Student: An arginine on one strand of this site makes the starting design's only salt bridge. The target is a DUF4879 domain-containing protein from Sphingomonas, and the design is a 71-residue minibinder.

Target sequence: MRPFIPFVVLLATAALADTAPPLSGVAIVSVASPQAGAEPIAPRQTETQRRHAPGPVTVTVEEAGIGGARLTMIDGAARTLPSTTRPLCGPQRAAGACRTGESIAGLEITYRLTGVASGQTFTFRDRSASGPGAPIDTAITIR

Starting binder: NENAENGAWDEDFVLKAMKKKFKGVDLDDPEEREKAYKVFKKILKKNFGVDLSEKNLRQLFSIMVKIYRAQ

How do they meet?

Tutor: Binder Glu11 pairs with that arginine, target Arg70. Binder Trp9, in a loop, forms a backbone-to-backbone hydrogen bond with target Thr85, while helix 3 lies against target Ala20, Ile66, Gly68 and Ile104. Every structure and outcome here comes from a prediction model, with no binding measured. Swaps are always in the binder, and each design is compared with the working design, the best so far.

Student: With Val50Phe and Ile67Arg, is predicted binding stronger or weaker?

Tutor: Weaker. Loop position 50 has no lasting target contact either way. Ile67, on helix 3, rests against target Ile66 and Gly68. Arginine instead hydrogen-bonds to the target's Gly67 backbone but brings positive charge near target Arg70. Repulsion is plausible, though the swaps aren't separated.

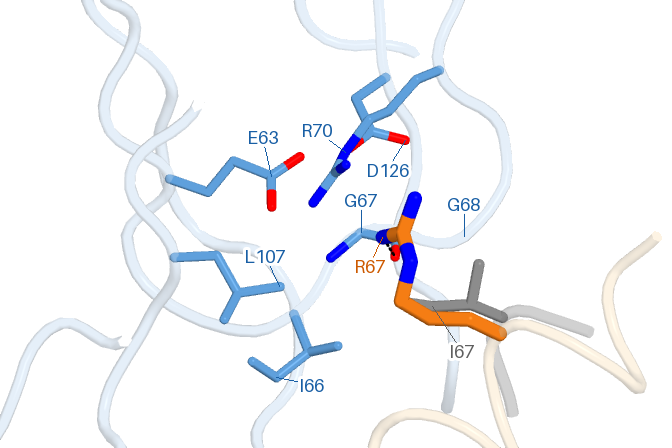
Ile67Arg near target Ile66, Gly68 and Arg70, with the old side chain gray, the new one orange and target residues blue. Here and below, any dashes link polar atoms that lie close in one sampled model; only those that persist from model to model count as bonds in the text.

Student: Would Ala8Thr with Trp9Tyr leave binding unaffected?

Tutor: No, predicted binding rises, and this becomes the working design. Loop position 8 shifts from target Arg86 to Thr84. Tyrosine keeps the backbone bond and packing with target Thr85, but gives up tryptophan's contacts with Arg86, Pro87 and Leu107. The pair may sit better along that strand, but neither swap earns the credit alone.

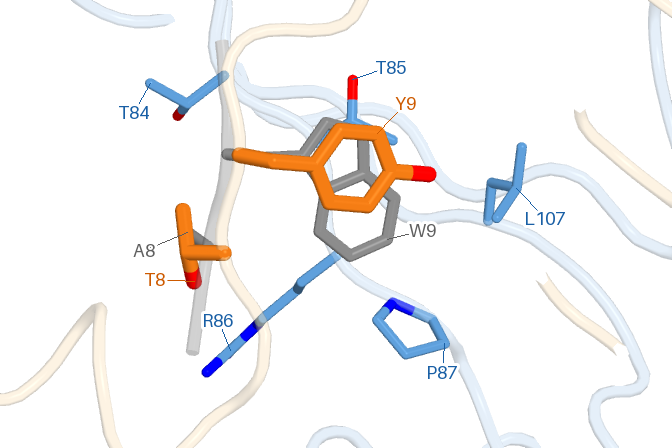
Ala8Thr and Trp9Tyr beside target Thr84, Thr85 and Arg86.

Student: True or false: Tyr9Ser with Gln59Lys boosts affinity.

Tutor: False; predicted affinity falls sharply. Tyr9 lies on target Thr85, and Gln59, on helix 3, touches target Ser103 and hydrogen-bonds to the Ile104 backbone. The variant has no reliable placement, so its contacts can't tell us which swap matters.

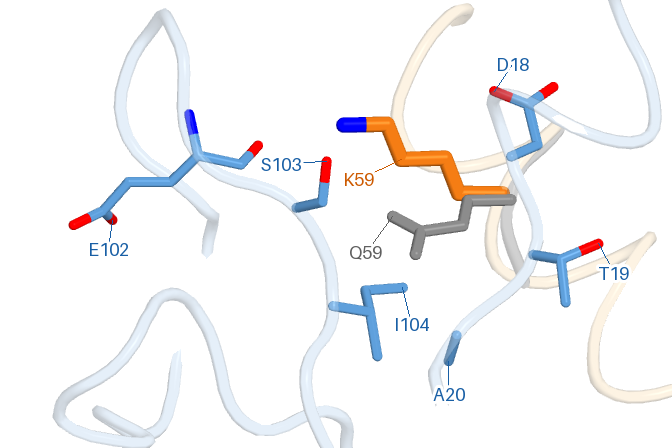
Gln59Lys near target Ser103 and Ile104, with the variant overlaid on the earlier pose.

Student: Should Gln59Arg with Lys66Tyr go into affinity maturation?

Tutor: No; the pair is predicted to undermine binding badly. Arg59 touches target Ile104 but loses glutamine's bond to its backbone. Further along helix 3, position 66 leaves target Ala129 for Asp18, Thr19 and Ala20. Binder Ile63 also loses target Ile104, so the new contacts may come at the cost of seating the helix.

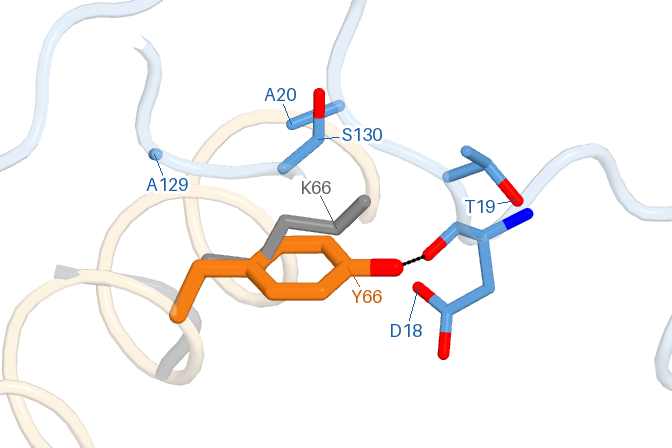
Lys66Tyr near target Asp18, Thr19, Ala20 and Ala129.

Student: Do Asn6Gly and Leu52Glu make a stronger or weaker binder?

Tutor: Weaker, in the model. Both are peripheral loop positions. Asn6 has no persistent contact, and glycine only grazes target Pro87 and Gly96. Leu52 brushes target Pro87 and Ala97, glutamate just Ala97. Such faint contacts don't explain the drop.

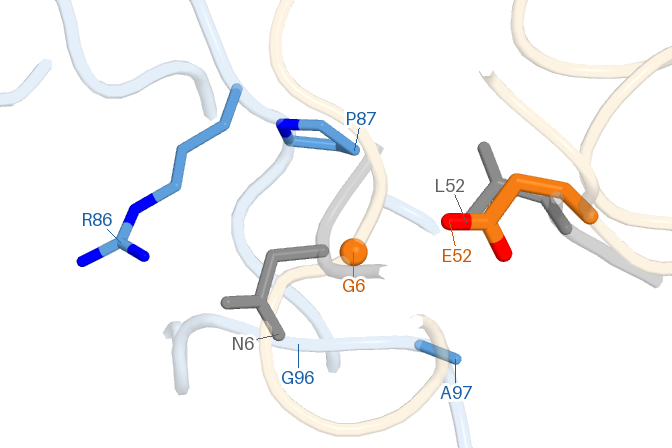
Asn6Gly and Leu52Glu near target Pro87, Gly96 and Ala97.

Student: Is it true that Leu52Met leaves binding unaffected?

Tutor: Yes, essentially, by prediction. Methionine is also hydrophobic and still skims target Pro87. A salt bridge appears between binder Lys66 and target Asp18, without evident benefit. Leu52 stays.

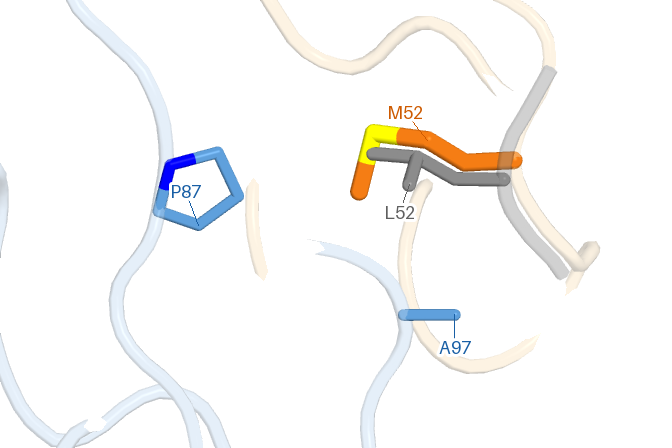
Leu52Met beside target Pro87 and Ala97.

Student: True or false: Asn6Gln with Lys66Gln raises affinity.

Tutor: False; computed affinity stays level, and neither is kept. Gln6 gains a hydrogen bond to target Arg86, and Gln66 trades target Ala129 for packing and a backbone bond at Ala20. Exposed polar groups already bond with water, which may be why these additions bring no net gain.

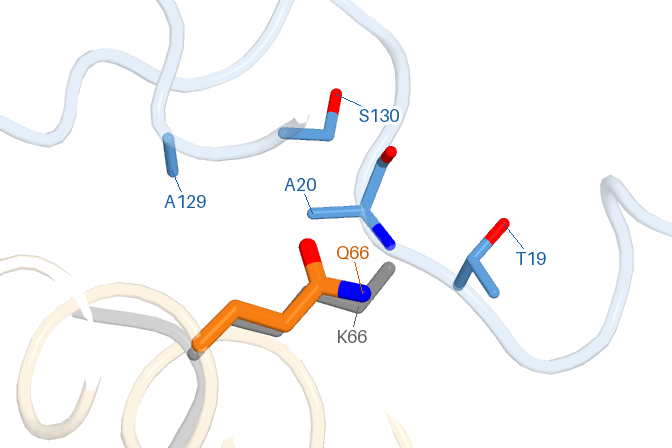
Lys66Gln near target Ala20 and Ala129.

Student: Do Tyr9Trp and Ile63Leu belong in a maturation round?

Tutor: No; together they weaken predicted binding greatly. Tryptophan recovers its contacts with target Arg86, Pro87 and Leu107. On helix 3, however, Ile63 touches target Ala20, Ile66 and Ile104, and leucine keeps only Ile66. Either swap could contribute, and a larger footprint at position 9 doesn't rescue the pair.

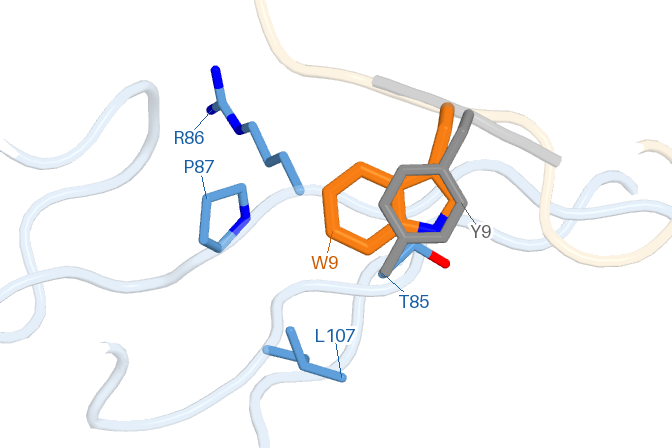
Tyr9Trp beside target Thr85, Arg86, Pro87 and Leu107.

Student: Is Ala70Leu stronger or weaker than the working design?

Tutor: Stronger, as modelled, and it joins Thr8 and Tyr9 in the working design. Near the end of helix 3, alanine scarcely reaches target Gly68 and Ala129, while leucine settles against both. Such small residues probably leave room for a larger hydrophobic side chain. The gain comes even though binder Ile67 loosens from target Ile66.

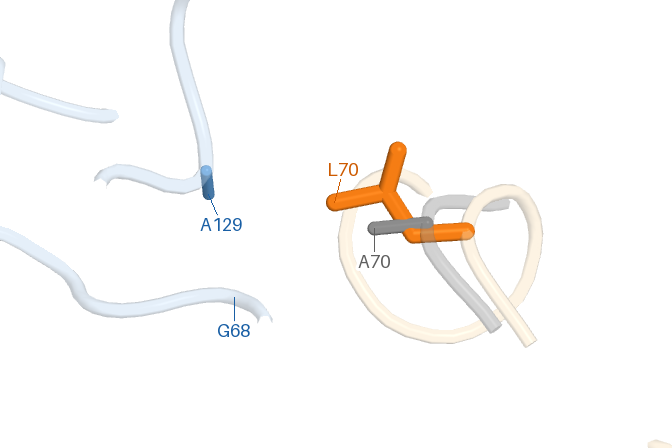
Ala70Leu beside target Gly68 and Ala129.

Student: Would binding be unchanged by Arg33Val?

Tutor: Yes, the prediction is about the same. Neither residue at this helix 2 position holds a contact with the target, so the charge seems dispensable for binding. The swap isn't carried forward.

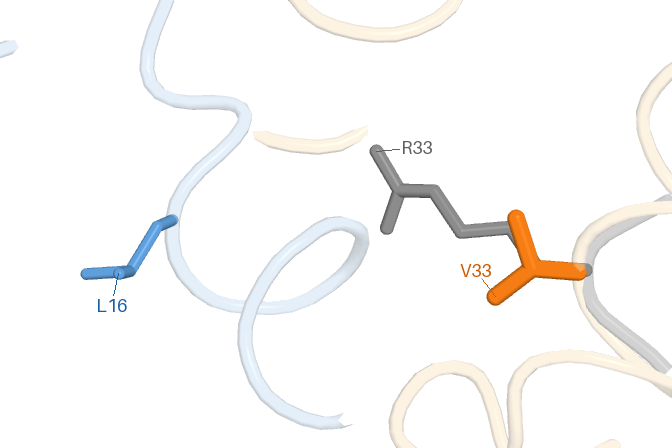
Arg33Val with target Leu16.

Student: True or false: Ile63Leu by itself boosts affinity.

Tutor: False; predicted affinity goes down. This time leucine touches target Ala20, Ile66 and Ile104, just as isoleucine does. The partners don't explain the loss, but isoleucine branches closer to the backbone, and that shape may fit this hydrophobic patch better.

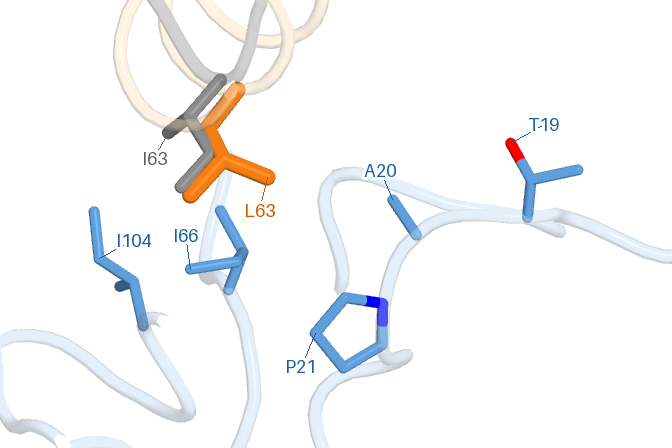
Ile63Leu among target Ala20, Ile66 and Ile104.

Student: Should Glu11Phe go forward?

Tutor: No; it looks very damaging to predicted binding. On helix 1, the salt bridge with target Arg70 gives way to a ring that only brushes Arg70 and Thr85. Binder Tyr9 and Ile63 also lose packing, suggesting that the charge pair helps position the whole binder.

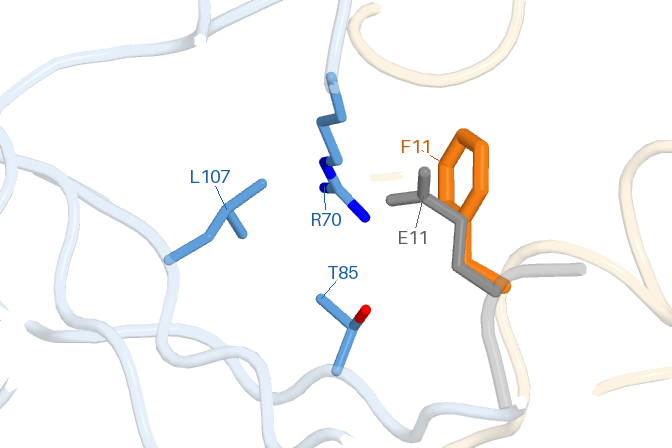
Glu11Phe near target Arg70, Thr85 and Leu107.

Student: And Glu11Tyr, stronger or weaker?

Tutor: Far weaker by prediction, with no dependable binding arrangement. Tyrosine's hydroxyl can hydrogen-bond, but it lacks the negative charge that pairs with target Arg70. Both aromatic results point to a need for that charge, though bulk may also matter.

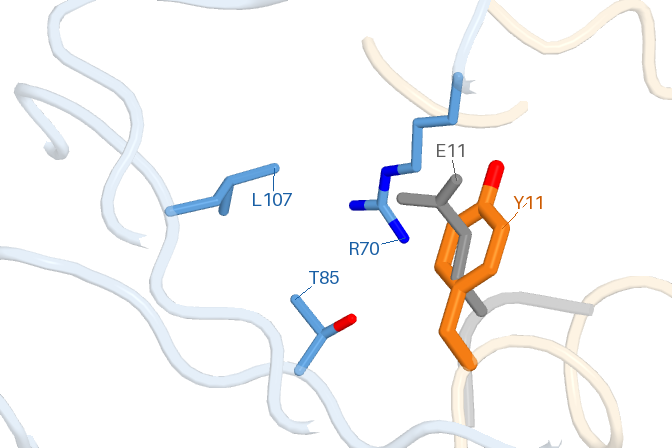
Glu11Tyr near target Arg70, Thr85 and Leu107.

Student: Is it true that Tyr9Ile makes no difference?

Tutor: No, predicted binding drops steeply. Isoleucine keeps both the backbone bond and the packing with target Thr85, so the contacts offer no explanation. Perhaps a flat ring suits this strand, or supports the binder's loop, better than a branched chain.

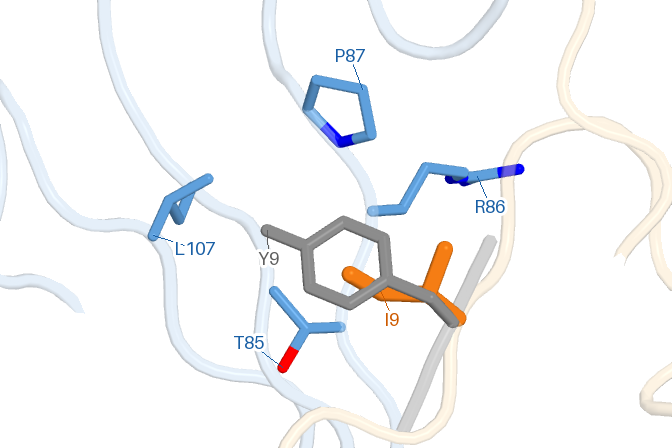
Tyr9Ile beside target Thr85, Arg86 and Pro87.

Student: True or false: Ala4Asp with Arg69Phe improves affinity.

Tutor: False; computed affinity is much lower. Neither original residue holds onto the target. Asp4, in the opening loop, gains a hydrogen bond through its backbone to target Arg86, while Phe69 on helix 3 makes no regular contact. Binder Leu70 loses target Gly68 and Ala129, and binder Ile63 loses Ile104. The helix appears to shift, though which swap causes that is unclear.

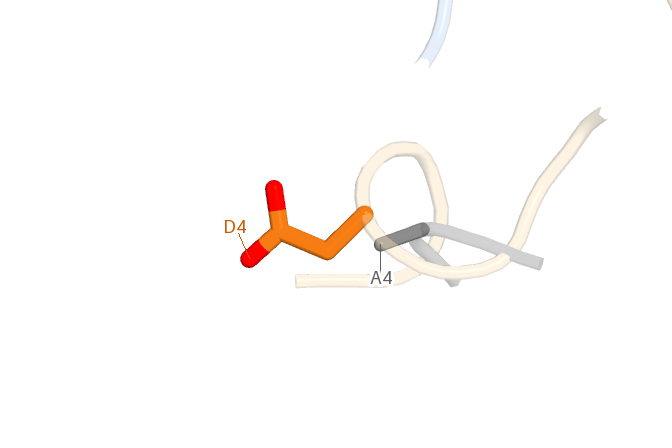
Ala4Asp, with no target residue near enough to draw.

Student: Is Tyr9Arg worth including in maturation?

Tutor: No; it is expected to undermine binding severely. Tyrosine's hold on target Thr85 gives way to a complex the model can't place with confidence. Positive charge may be unwelcome near target Arg86, but uncharged isoleucine also fares badly, so the missing ring is the more general guess.

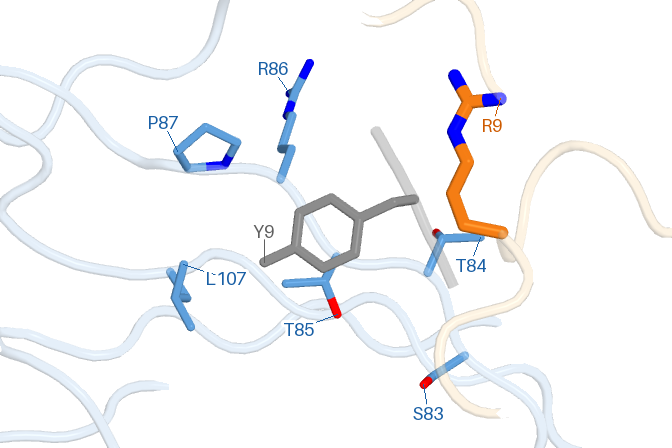
Tyr9Arg near target Thr85 and Arg86, with the variant overlaid on the earlier pose.

Student: Does Leu60Ile bind more strongly or more weakly?

Tutor: Much more weakly, the model predicts. Both residues touch target Ile104 from helix 3, but binder Ile63 now loses target Ala20 and Ile104, and binder Thr8 loses target Thr84. The different shape seems to disturb packing well beyond position 60.

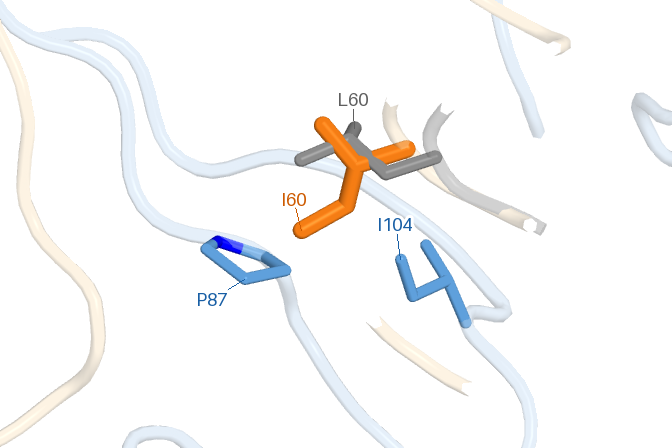
Leu60Ile near target Pro87 and Ile104.

Student: Would Leu60Tyr leave binding as it is?

Tutor: No, predicted binding falls a long way. Tyrosine still lies against target Ile104, so no lost contact accounts for it. With both an isomer and a larger ring disfavored, this spot seems to require leucine's particular shape.

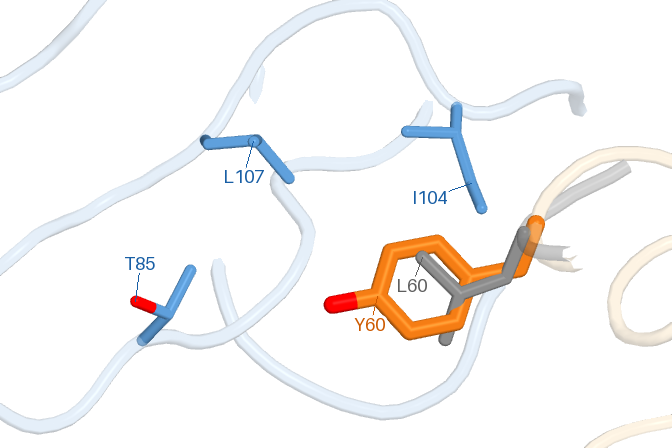
Leu60Tyr near target Thr85, Ile104 and Leu107.

Student: True or false: Ile67Asn increases affinity.

Tutor: False; modelled affinity drops heavily. Isoleucine only lightly touches the target around Gly68, whereas asparagine hydrogen-bonds to the backbone of target Gly67, Ala69 and Arg70. Meanwhile binder Ile63 loses target Ala20 and Ile104, and binder Thr8 loses target Thr84. As may also happen with arginine here, a polar side chain seems to win local bonds at the expense of the overall fit.

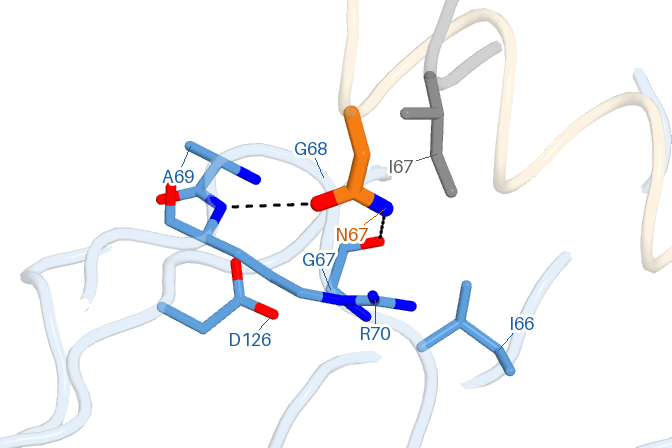
Ile67Asn near target Gly67, Gly68, Ala69 and Arg70.

Student: Which design is best overall?

Tutor: The one carrying Ala8Thr, Trp9Tyr and Ala70Leu. It is predicted to bind far better than the start, with a confidently modelled interface.

Final sequence: NENAENGTYDEDFVLKAMKKKFKGVDLDDPEEREKAYKVFKKILKKNFGVDLSEKNLRQLFSIMVKIYRLQ

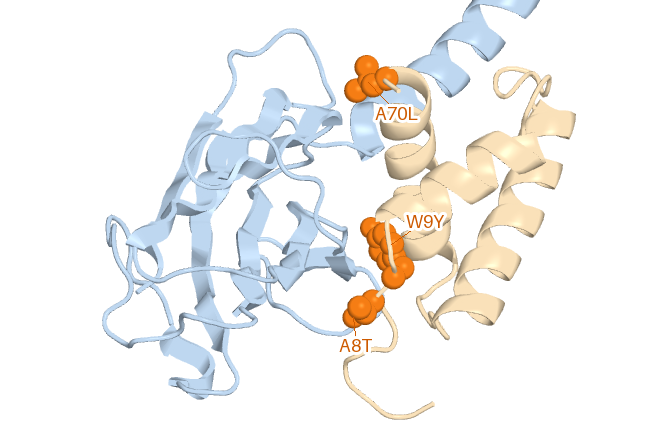
The final complex, with the target pale blue, the binder pale orange and side chains that differ from the start as orange spheres.

Student: What does this target want from a binder?

Tutor: The predictions favor Thr8 and an aromatic Tyr9 along target Thr84 and Thr85, plus a negative charge at binder position 11 facing target Arg70. On helix 3, they favor closely fitted hydrophobic side chains: Leu60 against target Ile104, Ile63 among target Ala20, Ile66 and Ile104, and Leu70 over target Gly68 and Ala129. Binder Asn56 and Gln59 supply hydrogen bonds to the target backbone, though Asn56 is never varied and Gln59 changes only in pairs.

They argue against aromatic rings at binder position 11, isoleucine or arginine at 9, polar replacements for Ile67, and even conservative swaps at 60 and 63. Above all, they disfavor gaining peripheral hydrogen bonds while loosening the hydrophobic packing around target Ile104.